# Side-chain substitutions in a minibinder against a Rhizobium DNA polymerase

The site posed a mixed chemical problem. Its strands offered backbone groups for hydrogen bonding, while nonpolar side chains lay close to charged ones, which are costly to bury without a partner. The target was a DNA-directed DNA polymerase from Rhizobium, possibly a single domain of it, and the binder had 65 residues. All structures and binding effects described here were computed, and none was measured.

Target sequence: MAELRGIPCIEIQDVEPTRKGMAVTRSAGSPMTSLAFLQQAITAHATMAAEKLRRHGLVASHMTVFFHTNVFNNTPRDSSSRTAKLSPPSNSTMALVQTALRCAQKAWKGNRERNGFAYTKAGVMLDDLVPEELAPVDLFAHEQAKSA

Starting binder: DEYNIFPFESSGKGRKVAQEHVMEADDRIDKVKATPKSKKEKQKEINKILKEFRKEYRKELKKLQ

Predicted structure:
């Protein structure tokens, strides 16, 4: 990291902050064969991700939900994902869970509770992480998100 | 499992690269956890997987730039 003292001949031009992301994943102990089971896992992941953001004083602007089958003999294979924007950027458990559940539903293939796939791994990825103090916030939305 | 991902390219391709590498690393870690080895031996193997994940992810990310 550049220091303002001690090296007067070194110039600091534009310094772009490194963009950061994070992911929370888990392999299921049994296959997730319904949207409800997938959404249960995704809820747990989004909850953990929100807690991690708050622990580091960060908010996220984008969330990606992803899930896939493992390779088994003679089983159907799928890999699905959906990205959504968090507006405003958030570290609220409720905001992240609501967004994650919608992403899972929108990425779900078919319009029935069971779609013929047995997913073995699901995850939540967050990106465009910025310090909470630097993100624009609606006062009421921010207060409601933290209180939830 | 939790993953810190940096640098991150916030684009469709960047998200796909990150997602793929995270899933691959997580699958390898799950296999290690399932082996009948000591906790110390498992952690050593997991640390190696995470080091490889960071190296390969950053290498692939540079190709997007």
């Amino acid at each position: 990291m550049a220091e303002l003292r001690g090296i007067p001949c070194i110039e600091i031009q534009d310094v772009e902050p490194t963009r950061k992301g994070m992911a929370v994943t888990r392999s299921a102990g049994s296959p997730m064969t319904s949207l409800a089971f997938l959404q249960q896992a995704i809820t747990a992941h989004a909850t953990m991700a929100a807690e991690k953001l708050r622990r580091h004083g960060l908010v996220a602007s984008h969330m990606t939900v992803f899930f896939h089958t493992n390779v088994f003999n003679n089983t159907p294979r799928d890999s699905s994902s959906r990205t959504a924007k968090l507006s405003p950027p958030s570290n609220s458990t409720m905001a992240l869970v609501q967004t994650a559940l919608r992403c899972a539903q929108k990425a779900w293939k078919g319009n029935r509770e069971r779609n013929g796939f047995a997913y073995t791994k699901a995850g939540v990825m967050l990106d465009d992480l910025v310090p909470e103090e630097l993100a624009p916030v609606d006062l009421f939305a921010h207060e409601q998100a933290k209180s939830a | 499992d939790e993953y810190n991902i940096f640098p991150f390219e916030s684009s469709g391709k960047g998200r796909k690269v990150a997602q793929e590498h995270v899933m691959e690393a997580d699958d390898r870690i799950d296999k290690v956890k399932a082996t009948p080895k000591s906790k110390k031996e498992k952690q050593k193997e997991i640390n190696k997987i995470l080091k490889e994940f960071r190296k390969e992810y950053r290498k692939e990310l540079k190709k997007l730039q």

Initially, the binder's N-terminal loop and strand ran along target residues 19 to 25, and its first helix lay across the neighboring strands. Each step modified the incumbent, the best design up to that point.

## The first helix and the N-terminal strand

Step 1 changed V to I at position 22 and D to K at position 26, both in the first helix. The variant ranked far lower and had no reliable pose. Binder V22 had packed against target A23, while D26 had hydrogen-bonded to target T25 and formed a salt bridge with K121. Repulsion between the two lysines was a plausible cause, though not isolated.

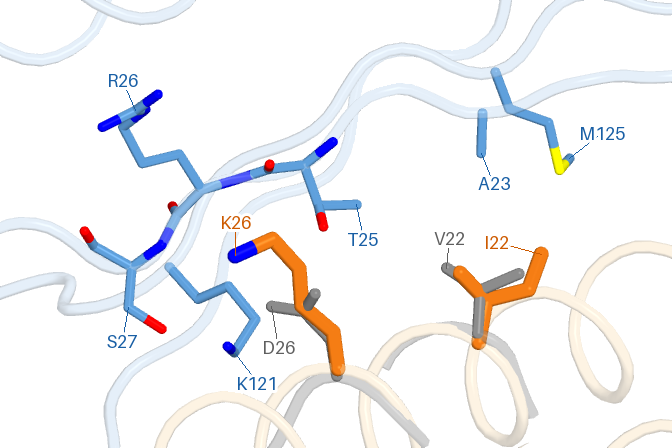
Substitutions at binder positions 22 and 26 near target A23, T25 and K121, with old side chains gray, new ones orange and target residues blue. Dashes in these pictures mark polar contacts in a single prediction; the discussion ignores those that don't recur across predictions.

Step 2 combined F to Y at position 8, D to W at 26, D to Y at 27 and D to N at 30. The modelled interaction became much weaker, with no dependable placement. All the carboxylates paired with target K121 were gone, and the binder ring that had covered target G21 and M125 now carried a hydroxyl.

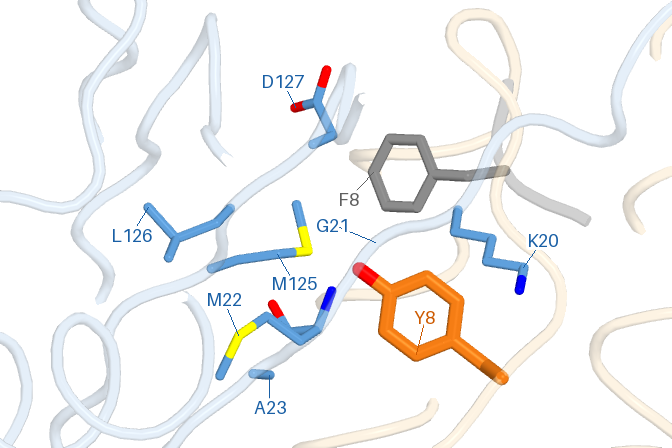
F to Y at position 8, near target G21, M125 and D127.

In step 3, D to W at position 1 and I to N at position 5 ranked far lower. Both positions kept their backbone hydrogen bonds, to target T25 and G21 respectively. However, asparagine lost the isoleucine's packing on target G21, M22 and M125, suggesting that backbone pairing needed nonpolar support.

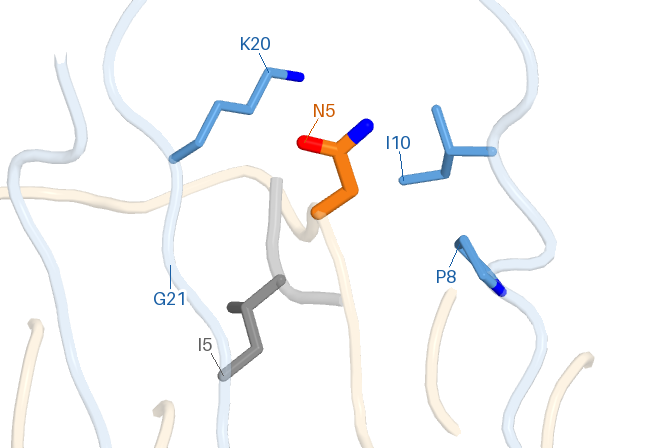
I to N at position 5, with target K20 and G21.

## The helix face over target F66 and M125

Step 4 made four substitutions: N to S at position 4, I to V at 5, R to N at 15 and Q to L at 19. The modelled interaction weakened. Binder R15 had packed on target H62, T83 and M125 and paired with D127, whereas the shorter, neutral asparagine retained only M125. Binder L19 still touched target F66. The strand also slid, bringing binder S4 to target T25 and V5 to target M22 and K52.

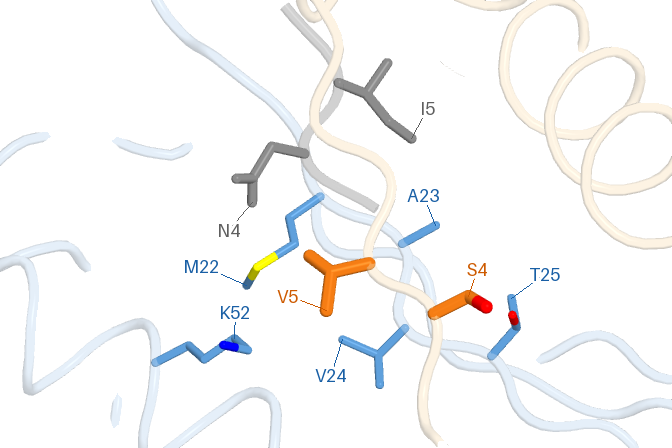
I to V at position 5 and N to S at 4, near target M22, T25 and K52.

R to S at position 15 and Q to A at position 19 followed in step 5, and ranked far lower. The pose moved, and the serine hydrogen-bonded to target D127 without replacing arginine's charge or packing. The alanine lost target F66 and only grazed M125. The shorter side chains probably left this face poorly covered.

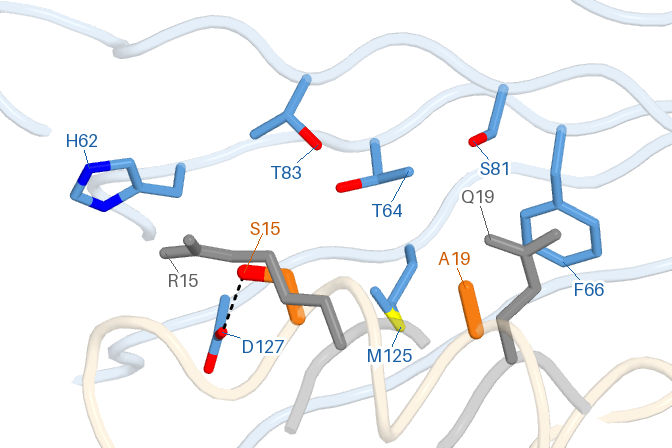
R to S at position 15 and Q to A at 19, near target H62, F66 and D127.

Step 6 repeated those two substitutions and added Y to E at position 3 and D to S at 26. The modelled interaction was again much weaker. In a shifted pose, binder E3 lay against target V24 and M48, nonpolar neighbors ill suited to a carboxylate. Binder S26 hydrogen-bonded to target K121 and A19 touched target F66, but arginine's packing was still missing.

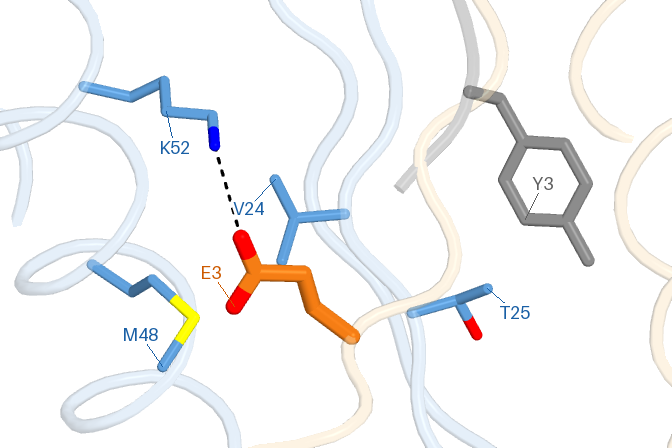
Y to E at position 3, near target V24 and M48.

## The strand and the region around target K121

Step 7 introduced N to D at position 4, I to T at 5, F to K at 8 and D to W at 27. It ranked far lower, and no trustworthy pose emerged. Binder N4 had hydrogen-bonded to target K52, and D27 had paired with target K121. The strand also traded I5 and F8 for polar residues, which probably suited target M125 poorly.

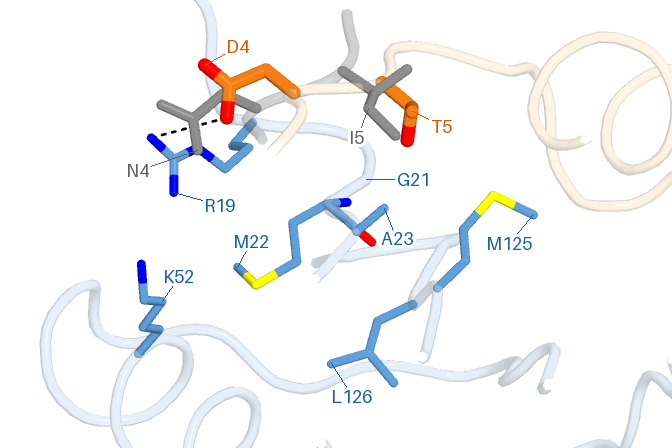
I to T at position 5 and N to D at 4, near target M22, K52 and M125.

The modelled interaction weakened in step 8, with E to N at position 2, Y to R at 3, F to L at 8 and D to E at 27. As the strand shifted, binder L8 packed on target G21, M22, A23 and M125, and E27 preserved the salt bridge to target K121. Position 2 lost its salt bridge to target K52. Binder R3 reached target H45 and M48, but its charge lay near target R26, a possible penalty.

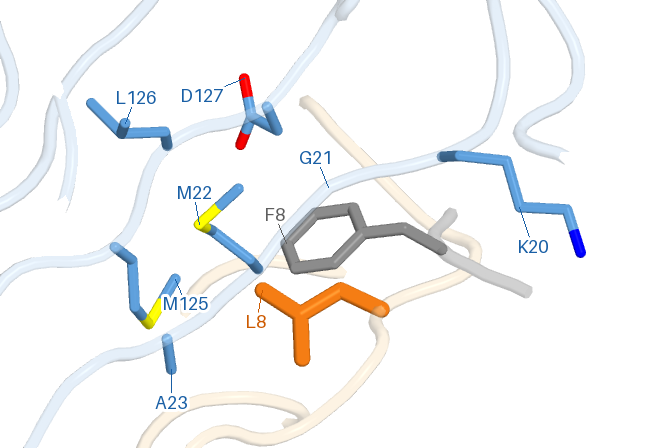
F to L at position 8, near target G21, A23 and M125.

Step 9 paired D to S at position 26 with I to F at 46, and ranked lower. In a shifted pose, the serine hydrogen-bonded to target T25 and K121 but could not form a salt bridge. Position 46, in the binder's second helix, had no lasting target contact before or after, so the contacts could not apportion the decline.

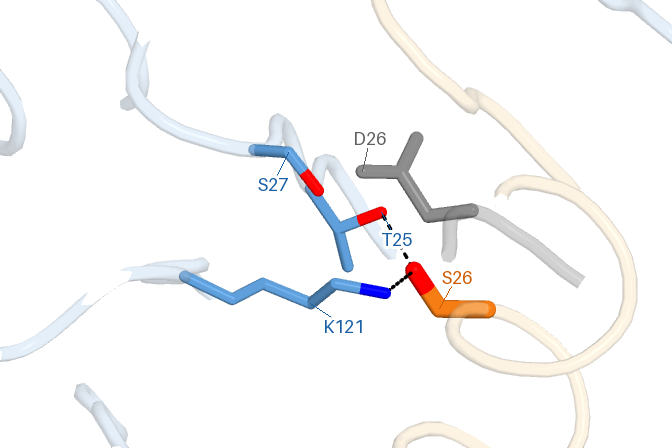
D to S at position 26, with target T25, S27 and K121.

Step 10 changed I to Q at position 5, Q to K at 19, D to P at 27 and D to T at 30. The modelled interaction was much weaker and the pose uncertain. The substitutions removed carboxylates facing target K121, put a charge where the binder had touched target F66, and made position 5 polar. Proline may also have distorted the helix.

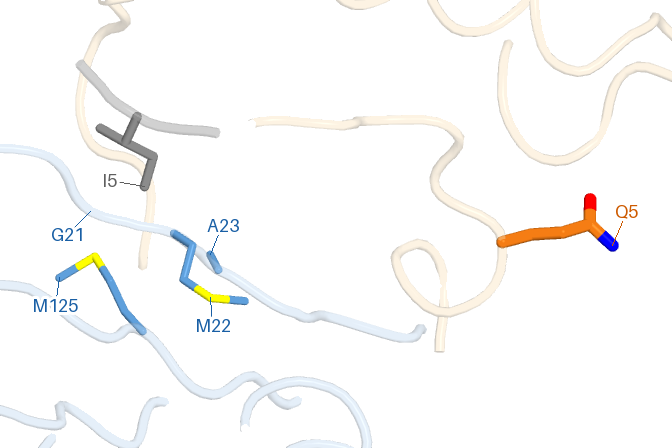
I to Q at position 5, near target G21, M22 and M125.

## The surface around target G21 and D127

Step 11 comprised P to E at position 7, F to E at 8, S to R at 10 and Q to I at 19. It ranked far lower. Binder E8 kept its hold on target R19 but lost the ring's packing on K20, G21, M125 and D127. Binder R10 gave up hydrogen bonds to target D127 and D128 and approached the like-charged R19. Binder E7 made only glancing contact, while I19 packed on target F66 and M125.

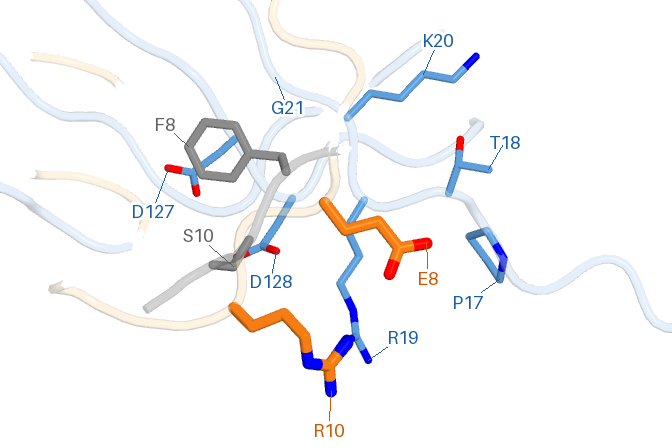
F to E at position 8 and S to R at 10, near target R19, G21 and D127.

In step 12, R to S at position 15 and Q to S at 19 greatly weakened the modelled interaction. The pose shifted, with binder S19 touching target F66 and S15 only hydrogen-bonding to target D127. Every variant lacking R15 had ranked lower, which implicated the arginine, although position 19 always changed with it.

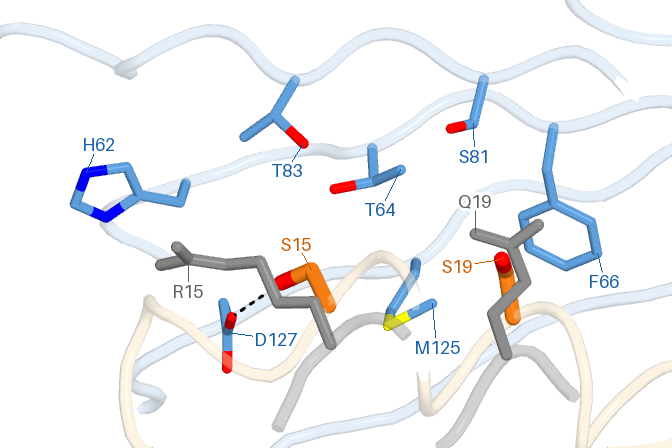
R to S at position 15 and Q to S at 19, near target H62, F66 and D127.

I to A at position 5 and D to H at 27, in step 13, ranked far lower and yielded no credible pose. Alanine offered little surface for target M22 and M125, and histidine could not supply the negative charge that had faced target K121. Either loss could have mattered.

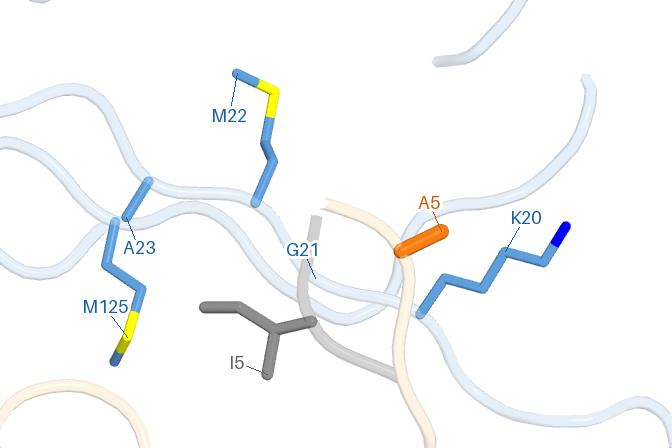
I to A at position 5, near target G21, M22 and M125.

## The target's methionines and adjoining helix

Step 14 changed P to M at position 7 and V to I at 22. The modelled interaction became stronger, and this variant became the incumbent. Proline had only brushed target T18 and R19, whereas methionine packed on target M22. Binder I22 added target M125 to its A23 contact, suggesting that the lysine had been the liability in step 1.

The strand changed register, pairing binder F8 with target G21 and placing Y3 against target V24, R26, H45 and M48. Lower-ranked variants had shifted similarly, so the movement alone did not explain the gain.

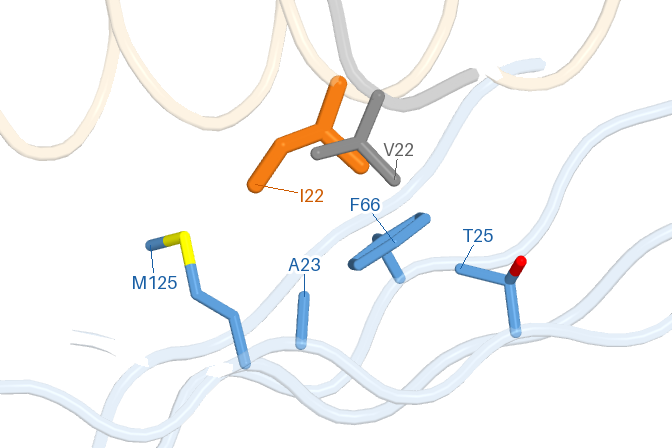
V to I at position 22, near target A23, F66 and M125.

Step 15 tested E to F at position 2, Y to G at 3, F to G at 8 and S to D at 10. It ranked far lower, without a convincing pose. Binder E2 had scarcely touched the target, but the glycines removed the rings that had rested on target M48 and M125. Position 10, formerly hydrogen-bonded to target D128, now carried a like charge.

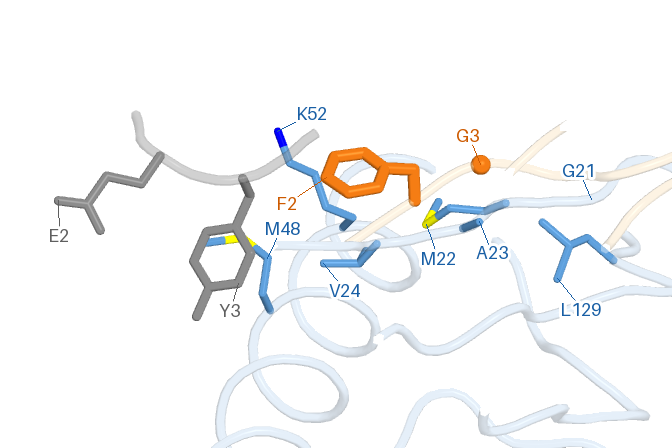
Y to G at position 3 and E to F at 2, near target V24, M48 and K52.

With Y to F at position 3 and S to P at 11, step 16 ranked higher, and both substitutions were carried forward. Phenylalanine kept tyrosine's contacts and added target A44. Binder P11 packed on target M125 and D127, where serine had made no persistent contact. Either added nonpolar contact could have helped, and proline may have stiffened the loop.

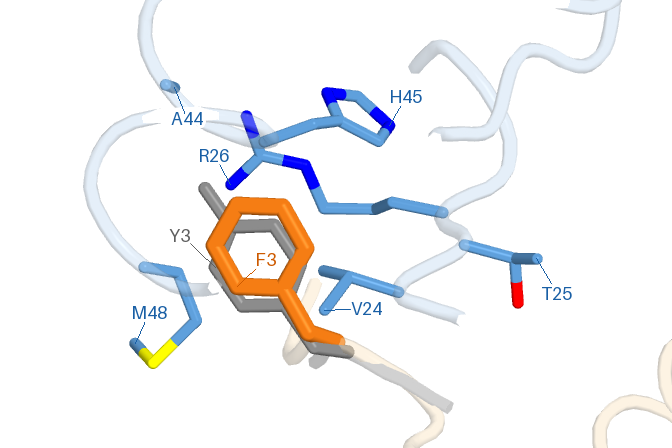
Y to F at position 3, near target A44, H45 and M48.

Step 17 combined D to S at position 26, A to K at 34, L to Q at 50 and R to K at 58. The modelled interaction strengthened, and all four were retained. Binder S26 kept a hydrogen bond to target T25 and replaced the K121 salt bridge with hydrogen bonds and packing. The other positions made no stable target contact. Because the same serine had appeared in lower-ranked steps 6 and 9, the contacts did not settle the cause.

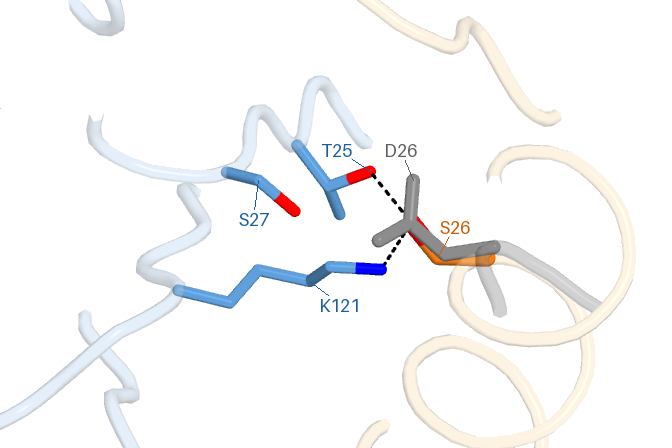
D to S at position 26, with target T25, S27 and K121.

## The complete interface

The step 17 design was the best overall. It ranked far higher than the start, and its interface was predicted with confidence.

Final binder: DEFNIFMFESPGKGRKVAQEHIMEASDRIDKVKKTPKSKKEKQKEINKIQKEFRKEYKKELKKLQ

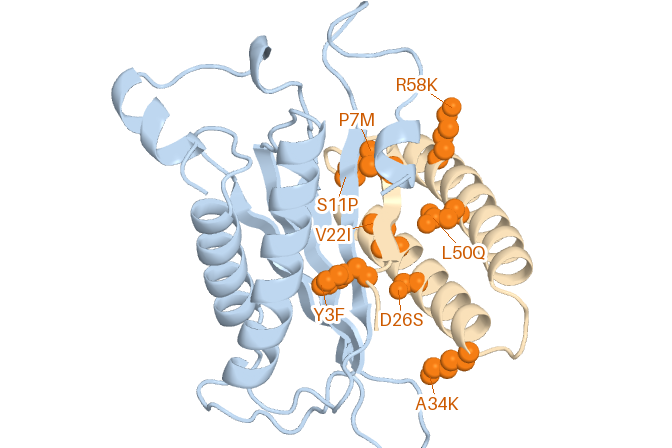
The final complex, with the target pale blue, the binder pale orange and side chains that differ from the start as orange spheres.

The predictions favored a strand in which binder N4, F6, F8 and S10 paired through their backbones with target T25, A23, G21 and R19. Nonpolar side chains supported it: F3 against target A44, H45 and M48, I5 against target V24, M7 against target M22, and F8 and P11 over target M125. On the helix, they favored R15 reaching target D127 and D128, Q19 and M23 on target F66, and I22 over target A23 and M125. Target K121 was met by binder D27 and D30, with a small hydrogen-bonding residue at 26.

Because substitutions always came in groups, these preferences remained inferences. The predictions argued against polar or very small residues at binder positions 5 and 8, shortening R15, removing the negative charge at 27, and placing positive charges beside target R19, R26 or K121.